The target is a DUF1797 family protein from Limosilactobacillus reuteri, possibly a single domain of it. The binding site is mostly helical, with nonpolar side chains flanked by acidic and other polar ones.

Target sequence: MTEAELVVIIIRLIAMQNDDSRDRQKLTFEKFGIPLCYVTYIHSMEEFIFVRYRPYERFRFDDIDLVAIEVF

Starting nanobody: QVQLQESGGGLVQSGGSLRLSCAASRNIFSLITMGWYRQAPGNQRELVASILRNGIEIYVDSVKGRFTISRDIAENTVYLQMNSLNPEDTAVYYCKGLRIANRQLVEYWGKGTQVTVSS

This is the structural model for those sequences.
């Protein structure tokens, strides 16, 4: 893992915050074509929902730093 | 704005040690990462080590086992302990911080400090 990979994650999360065309914006994060987790940003609540597939975990964050670190 | 102030660079013999310090002008928990990059003449600037807000440490392979990143949160300072130095470690070392603010990613860079390792 590199810092550049973290930067890419951050840019994508910011894009979700900036795209208010829908209340919920969802993005799946993959490695080698395998989905590892997904993130949903809920504009009305100003919060992220993070879901990891293996093991299954679901967290809510209102701090983008914490979401980015979790995806990383 | 975050200001980064570096210290600890210098000239050292091969096999020696140096400790770099980077003082930040604001609480380092406002930064998602802090760390160190280096640039030797004719090369691209490369990551050396970084520490995430949650304490995860990242190292480039060439320094693993020789360099240690650490922080003192109360002092808003990040350190790089460099042991077993060799001439290939000669470079300008830059402190870098990343912050997410107002839906923007902001990079902060120090001025750099020269590290020179003699044979």
């Amino acid at each position: 893992m590199t810092e550049a990979e973290l930067v890419v994650i951050i840019i994508r999360l910011i894009a979700m915050q900036n795209d208010d065309s829908r209340d919920r914006q969802k993005l799946t994060f993959e490695k080698f074509g395998i989905p590892l987790c997904y993130v949903t940003y809920i504009h009305s609540m100003e919060e992220f929902i993070f879901v990891r597939y293996r093991p299954y975990e679901r967290f809510r964050f209102d701090d983008i730093d914490l979401v980015a670190i979790e995806v990383f | 704005q975050v200001q980064l102030q570096e210290s600890g660079g210098g000239l050292v013999q091969s096999g020696g040690s140096l400790r770099l310090s980077c003082a930040a002008s604001r609480n380092i928990f406002s930064l998602i990462t802090m760390g160190w990059y280096r640039q030797a003449p004719g090369n691209q600037r490369e990551l050396v080590a970084s520490i995430l807000r949650n304490g995860i440490e990242i190292y480039v392979d060439s320094v693993k086992g020789r360099f240690t990143i650490s922080r003192d949160i109360a002092e808003n300072t990040v350190y790089l302990q460099m042991n077993s130095l060799n001439p290939e470690d000669t470079a300008v070392y830059y402190c870098k911080g990343l912050r997410i603010a107002n839906r923007q990613l902001v990079e902060y860079w120090g001025k750099g400090t020269q590290v020179t390792v003699s044979s």

Numbering runs sequentially along each chain rather than following an antibody scheme. Every structure and every change in affinity described here is computed, not measured.

In the starting model, the binder's I32 (CDR1), I100 and L105 (CDR3) gather around target I10, while L52 and I58 (CDR2) meet target F72. Target E3 forms hydrogen bonds with the binder's T33, Y37 and S50 and a salt bridge with its K96. At the edges, binder R53 pairs with target D63 and D65, and binder R103 reaches target Q17. Each candidate is compared with the parent sequence, the best design so far, and mutations are always in the binder.

The first candidate carries L52Y and N54I in CDR2 and is expected to reduce affinity greatly. Position 54 stays against target I69, but the larger tyrosine at 52 leaves target F72 for L6, and binder I58 loses F72 as well. New hydrogen bonds from binder R103 to target N18 and Y41 apparently cannot compensate.

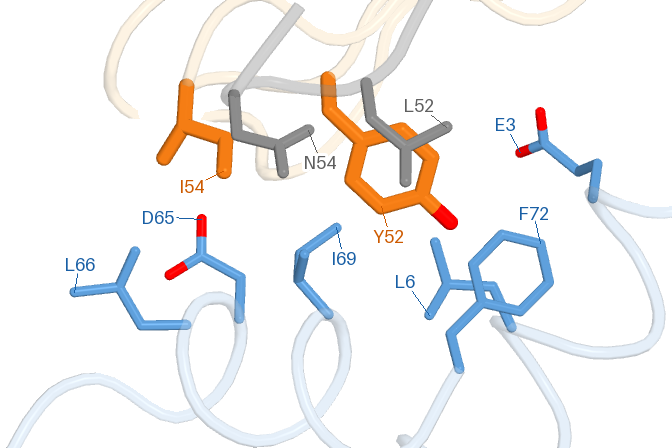
L52Y and N54I near target L6, I69 and F72, with old side chains in gray, new ones in orange and target residues in blue. Dashes in these pictures mark polar contacts in a single prediction; the text goes by what most predictions agree on, which may be fewer bonds.

S50V, L98I and L105T together bring a large predicted loss of affinity. The complex cannot be modelled reliably, so any explanation rests on the parent's contacts. Valine lacks the hydroxyl that S50 offers target E3, and threonine is shorter and more polar than the leucine covering target V7 and I10.

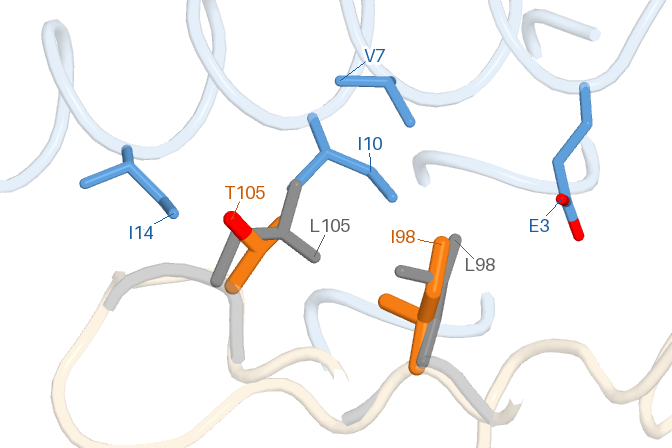
L105T and L98I laid onto the parent's pose, with target E3, V7, I10 and I14.

Next come I32W and L105F, which are expected to lower affinity sharply. No dependable binding arrangement emerges. Both original side chains touch target I10, and aromatic rings may be too bulky there, even though they are also hydrophobic.

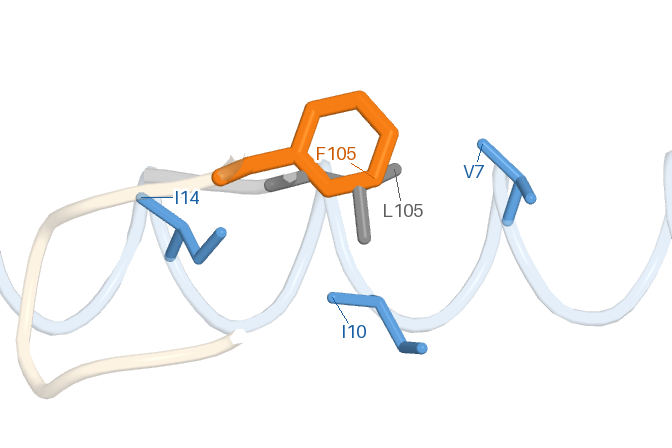
L105F beside target V7, I10 and I14.

With L52K, K96R and L105G, predicted affinity falls steeply, and the binder's placement is uncertain. Lysine puts a charge where leucine meets target F72, while glycine removes the side chain over target V7 and I10. Arginine keeps the positive charge facing target E3 but changes its shape and reach.

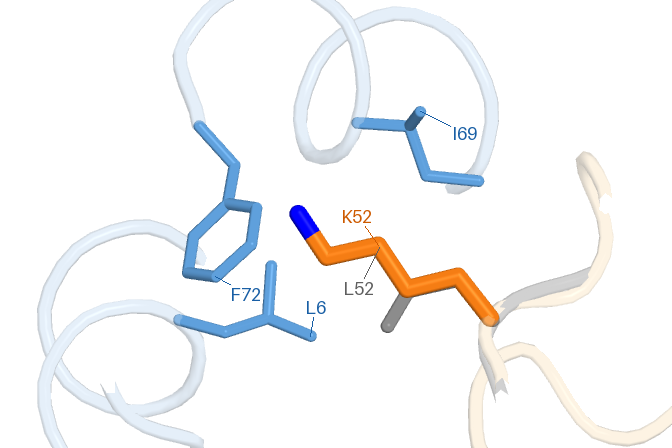
L52K laid onto the parent's pose, near target L6, I69 and F72.

The combination of L52P, I58L and R103H is expected to weaken binding considerably. Without a trustworthy model of the complex, the cause is open. Both binder residues touching target F72 change, proline may distort the CDR2 backbone, and histidine may be too short to hydrogen-bond to the backbone of target Q17.

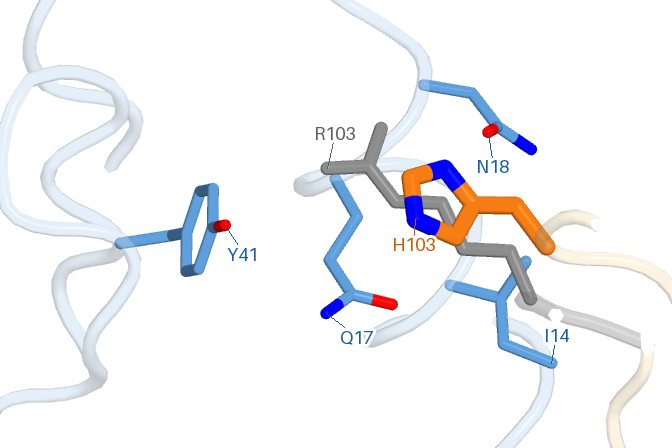
R103H with target I14, Q17, N18 and Y41.

A candidate bearing N54M, I100F and R103G is predicted to lose much affinity. Its position on the target is unresolved. Phenylalanine may crowd the space that I100 fills between target I10 and I64, and glycine has no side chain to reach target Q17.

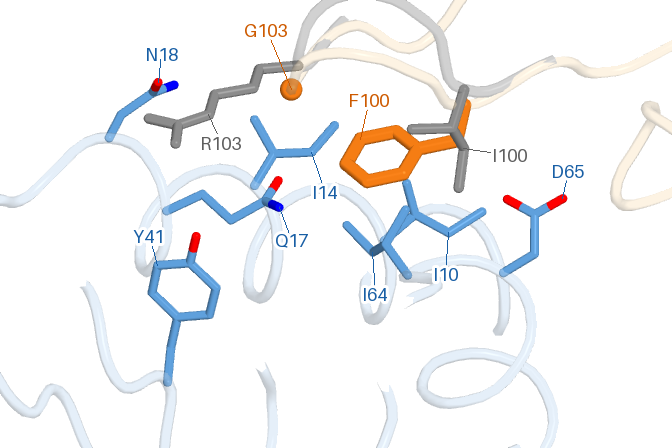
I100F and R103G laid onto the parent's pose, with target I10, Q17, I64 and their neighbors.

For I32D with I58T, the expectation is a large reduction in affinity. No convincing complex is obtained. Aspartate would place a negative charge among target I10, I69 and the already acidic D65, a plausible double penalty of burial and repulsion. Threonine also offers target F72 less nonpolar surface.

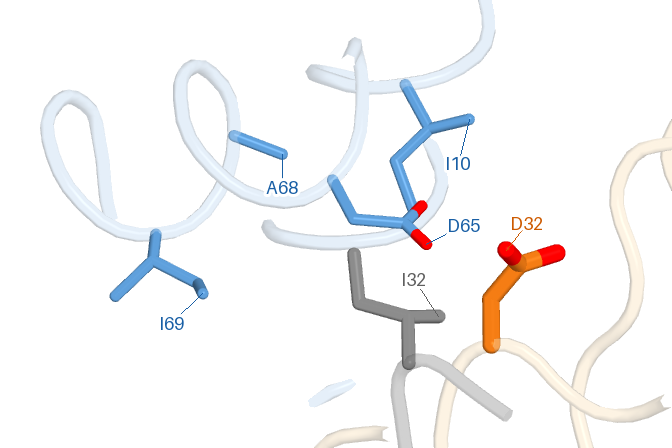
I32D among target I10, D65, A68 and I69.

I32L, R53L and I58N are expected to cut affinity substantially, and the modelled docking is unreliable. Leucine at 53 cannot form salt bridges with target D63 and D65, and asparagine is a polar substitute beside target F72. These accompanying changes make the modest swap at 32 impossible to judge alone.

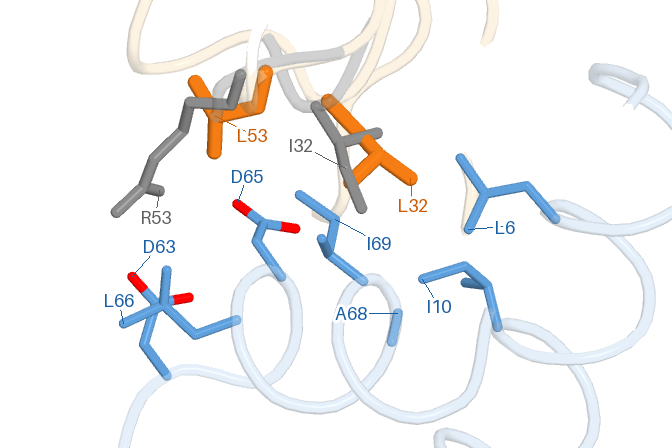
I32L and R53L near target I10, D63, D65 and I69.

Pairing R53K with I56R in CDR2 is expected to enhance affinity. Lysine keeps the salt bridges to target D63 and D65 and also nestles against D65. I56 has no consistent contact, whereas the longer arginine reaches target F72; arginine's flat charged end and carbon stem can both suit an aromatic ring. Either mutation could supply the gain, and both enter the parent sequence.

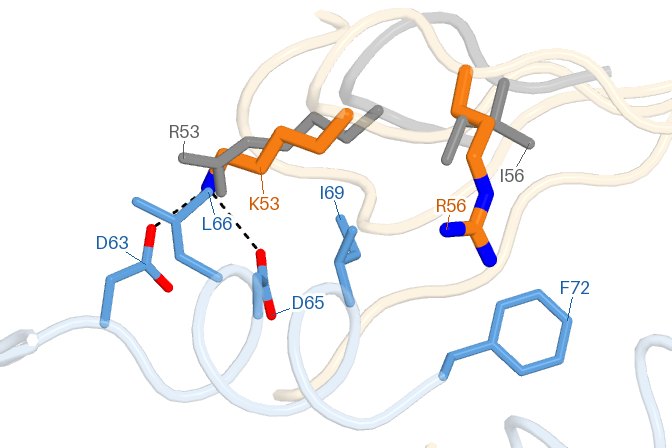
R53K and I56R with target D63, D65 and F72.

On this new parent, I58E and Q104E are expected to reduce affinity. Position 104 only grazes target I14 before and after. Glutamate at 58, however, leaves target F72 for T2, and binder T33 loses its hydrogen bond to target E3. A carboxylate is probably a poor replacement for isoleucine beside the ring, and the parent stays unchanged.

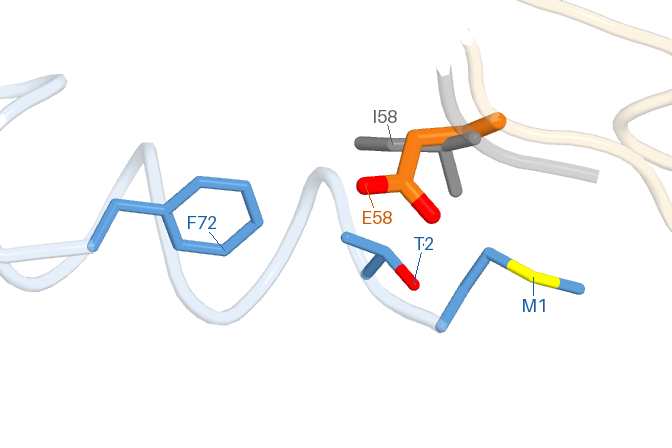
I58E near target M1, T2 and F72.

L31F and T33M in CDR1, with V106Y in CDR3, raise the predicted affinity. The contacts do not explain why. Position 31 still just brushes target D65, position 106 has no lasting contact, and methionine at 33 trades a hydrogen bond to target E3 for a faint touch. Binder E107 even comes close to E3, a like charge. All three mutations are carried into the parent sequence.

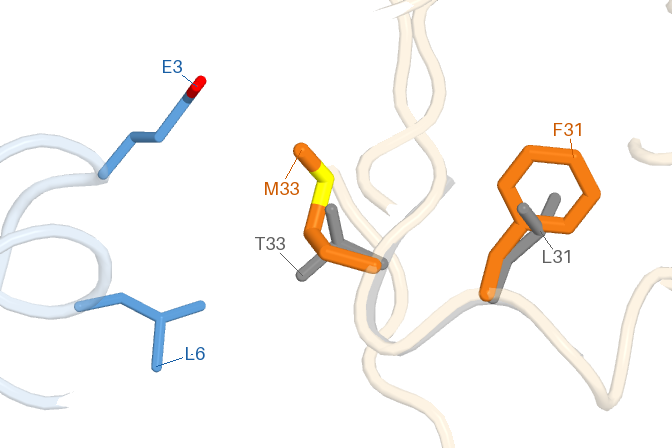
T33M and L31F, shown with target E3 and L6.

Introducing N54R, R56Y and R103Q is expected to diminish affinity markedly. Arginine at 54 adds contact with target L66, but tyrosine at 56 gives up target F72 and only skims M1. Glutamine at 103 still lies against target Q17, yet lacks the hydrogen bonds that the parent's arginine makes to that residue's backbone and to target N18. These losses plausibly outweigh the added packing.

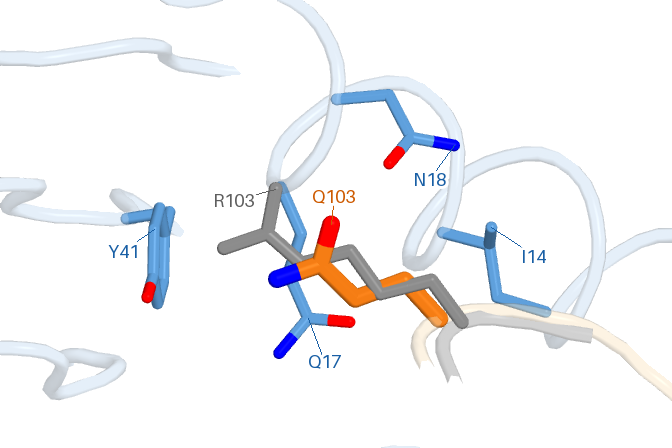
R103Q beside target I14, Q17, N18 and Y41.

F31M, R56L and I100T produce a large drop in expected affinity. Position 31 remains marginal, and leucine at 56 no longer holds target F72. Threonine at 100 keeps target I64 and gains a hydrogen bond to target D65, but loses I10. A hydrogen bond may be poor payment for lost hydrophobic contact, since polar groups already have partners in water.

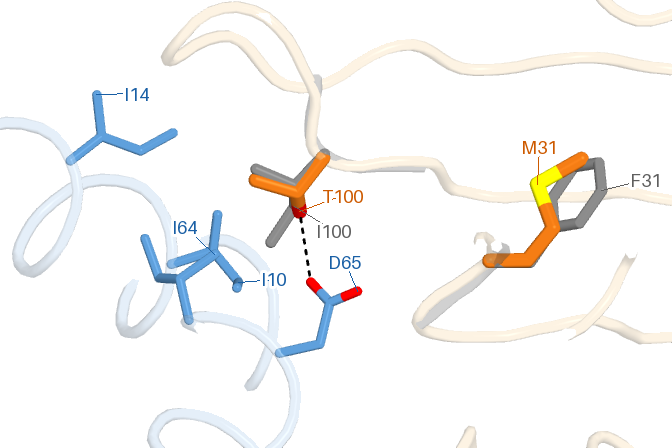
I100T and F31M with target I10, I14, I64 and D65.

The candidate with I32M, K53R and N54F is expected to bind far more weakly. Methionine at 32 touches target L6 and I10 but loses D65 and I69, and phenylalanine at 54 also leaves I69, moving to L66. The restored arginine pairs with target D65 but not D63, and binder L52 loses target F72. Because R53 reaches both aspartates in the starting design, its altered neighbors may be responsible for that missing salt bridge.

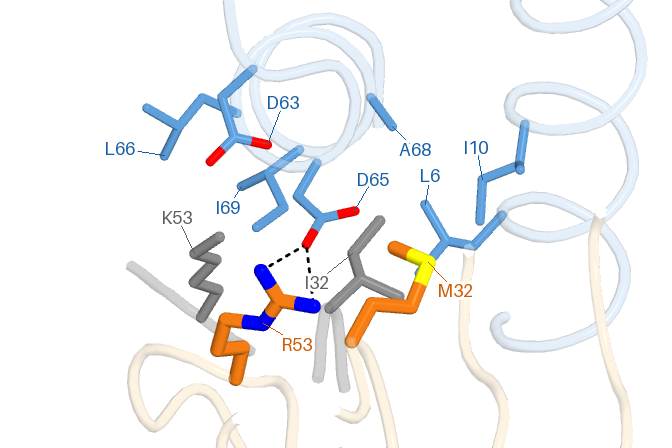
I32M and K53R among target L6, I10, D63, D65 and I69.

Predicted affinity declines heavily with I32V, R103L and L105N. Valine keeps the partners of I32 and adds target L6, so the cost may lie in CDR3. There, leucine at 103 abandons target Q17 and N18 for I11 and I14, asparagine at 105 loses target I10, and binder I100 slips off target I64.

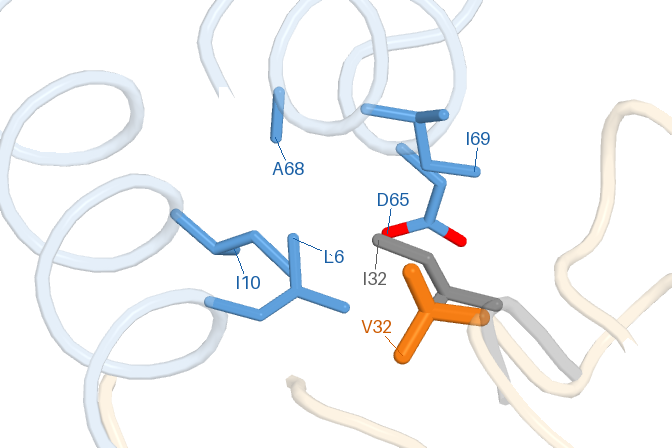
I32V with target L6, I10, D65, A68 and I69.

L98V and I100V, each one carbon shorter than before, are expected to reduce affinity strongly. Position 98 stops contacting target E3, and position 100 keeps target I10 but loses I64. Binder I32 and M33 gain contact with target L6, yet the result suggests that reach matters in CDR3 even when the chemistry is conserved.

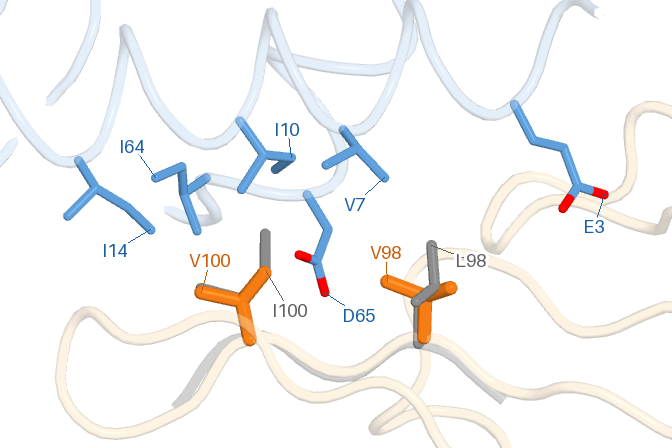
I100V and L98V near target E3, I10 and I64.

F31K, K96R and R103S give a large expected decrease in affinity, with no reliable placement of the binder. Serine is probably too short to reproduce the hydrogen bonds to target Q17 and N18. Both candidates containing K96R fare badly, but each has other mutations, so arginine's own effect beside target E3 is unknown.

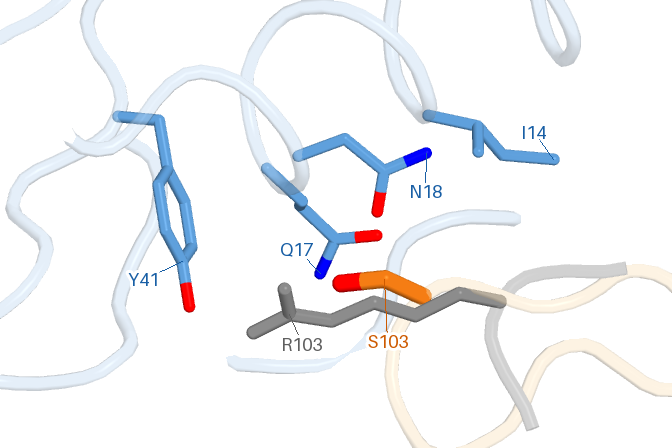
R103S with target I14, Q17, N18 and Y41.

The best design overall carries L31F, T33M, R53K, I56R and V106Y. It is expected to have much higher affinity than the starting nanobody, and its interface is modelled with confidence.

Final sequence: QVQLQESGGGLVQSGGSLRLSCAASRNIFSFIMMGWYRQAPGNQRELVASILKNGREIYVDSVKGRFTISRDIAENTVYLQMNSLNPEDTAVYYCKGLRIANRQLYEYWGKGTQVTVSS

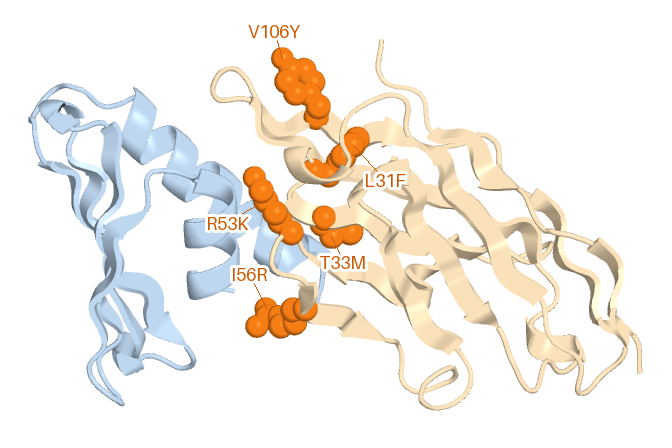
The final complex, with the target in pale blue, the binder in pale orange and side chains that differ from the start as orange spheres.

The predictions favor a binder that covers the target's nonpolar surface with well-fitted aliphatic side chains: I32 against target I10 and I69, I100 across target I10 and I64, and L105 over target V7 and I10. Around target F72, they favor the binder's L52 and I58 joined by the long R56, with N54 resting on nearby target I69.

At the polar edges, the favored design places lysine at 53 against target D63 and D65, and arginine at 103 for hydrogen bonds to target Q17 and N18. Target E3 is met by the binder's K96 charge, Y37 hydroxyl and L98 side chain, while the hydrogen bond from T33 appears dispensable.

The predictions discourage aromatic bulk or polar groups around target I10, acidic binder residues at 32 or 58, shorter side chains at 98, 100 and 105, and removal of the positive charge at 53, 56 or 103. Since every candidate combines mutations, these preferences are inferences from the overall pattern rather than isolated effects.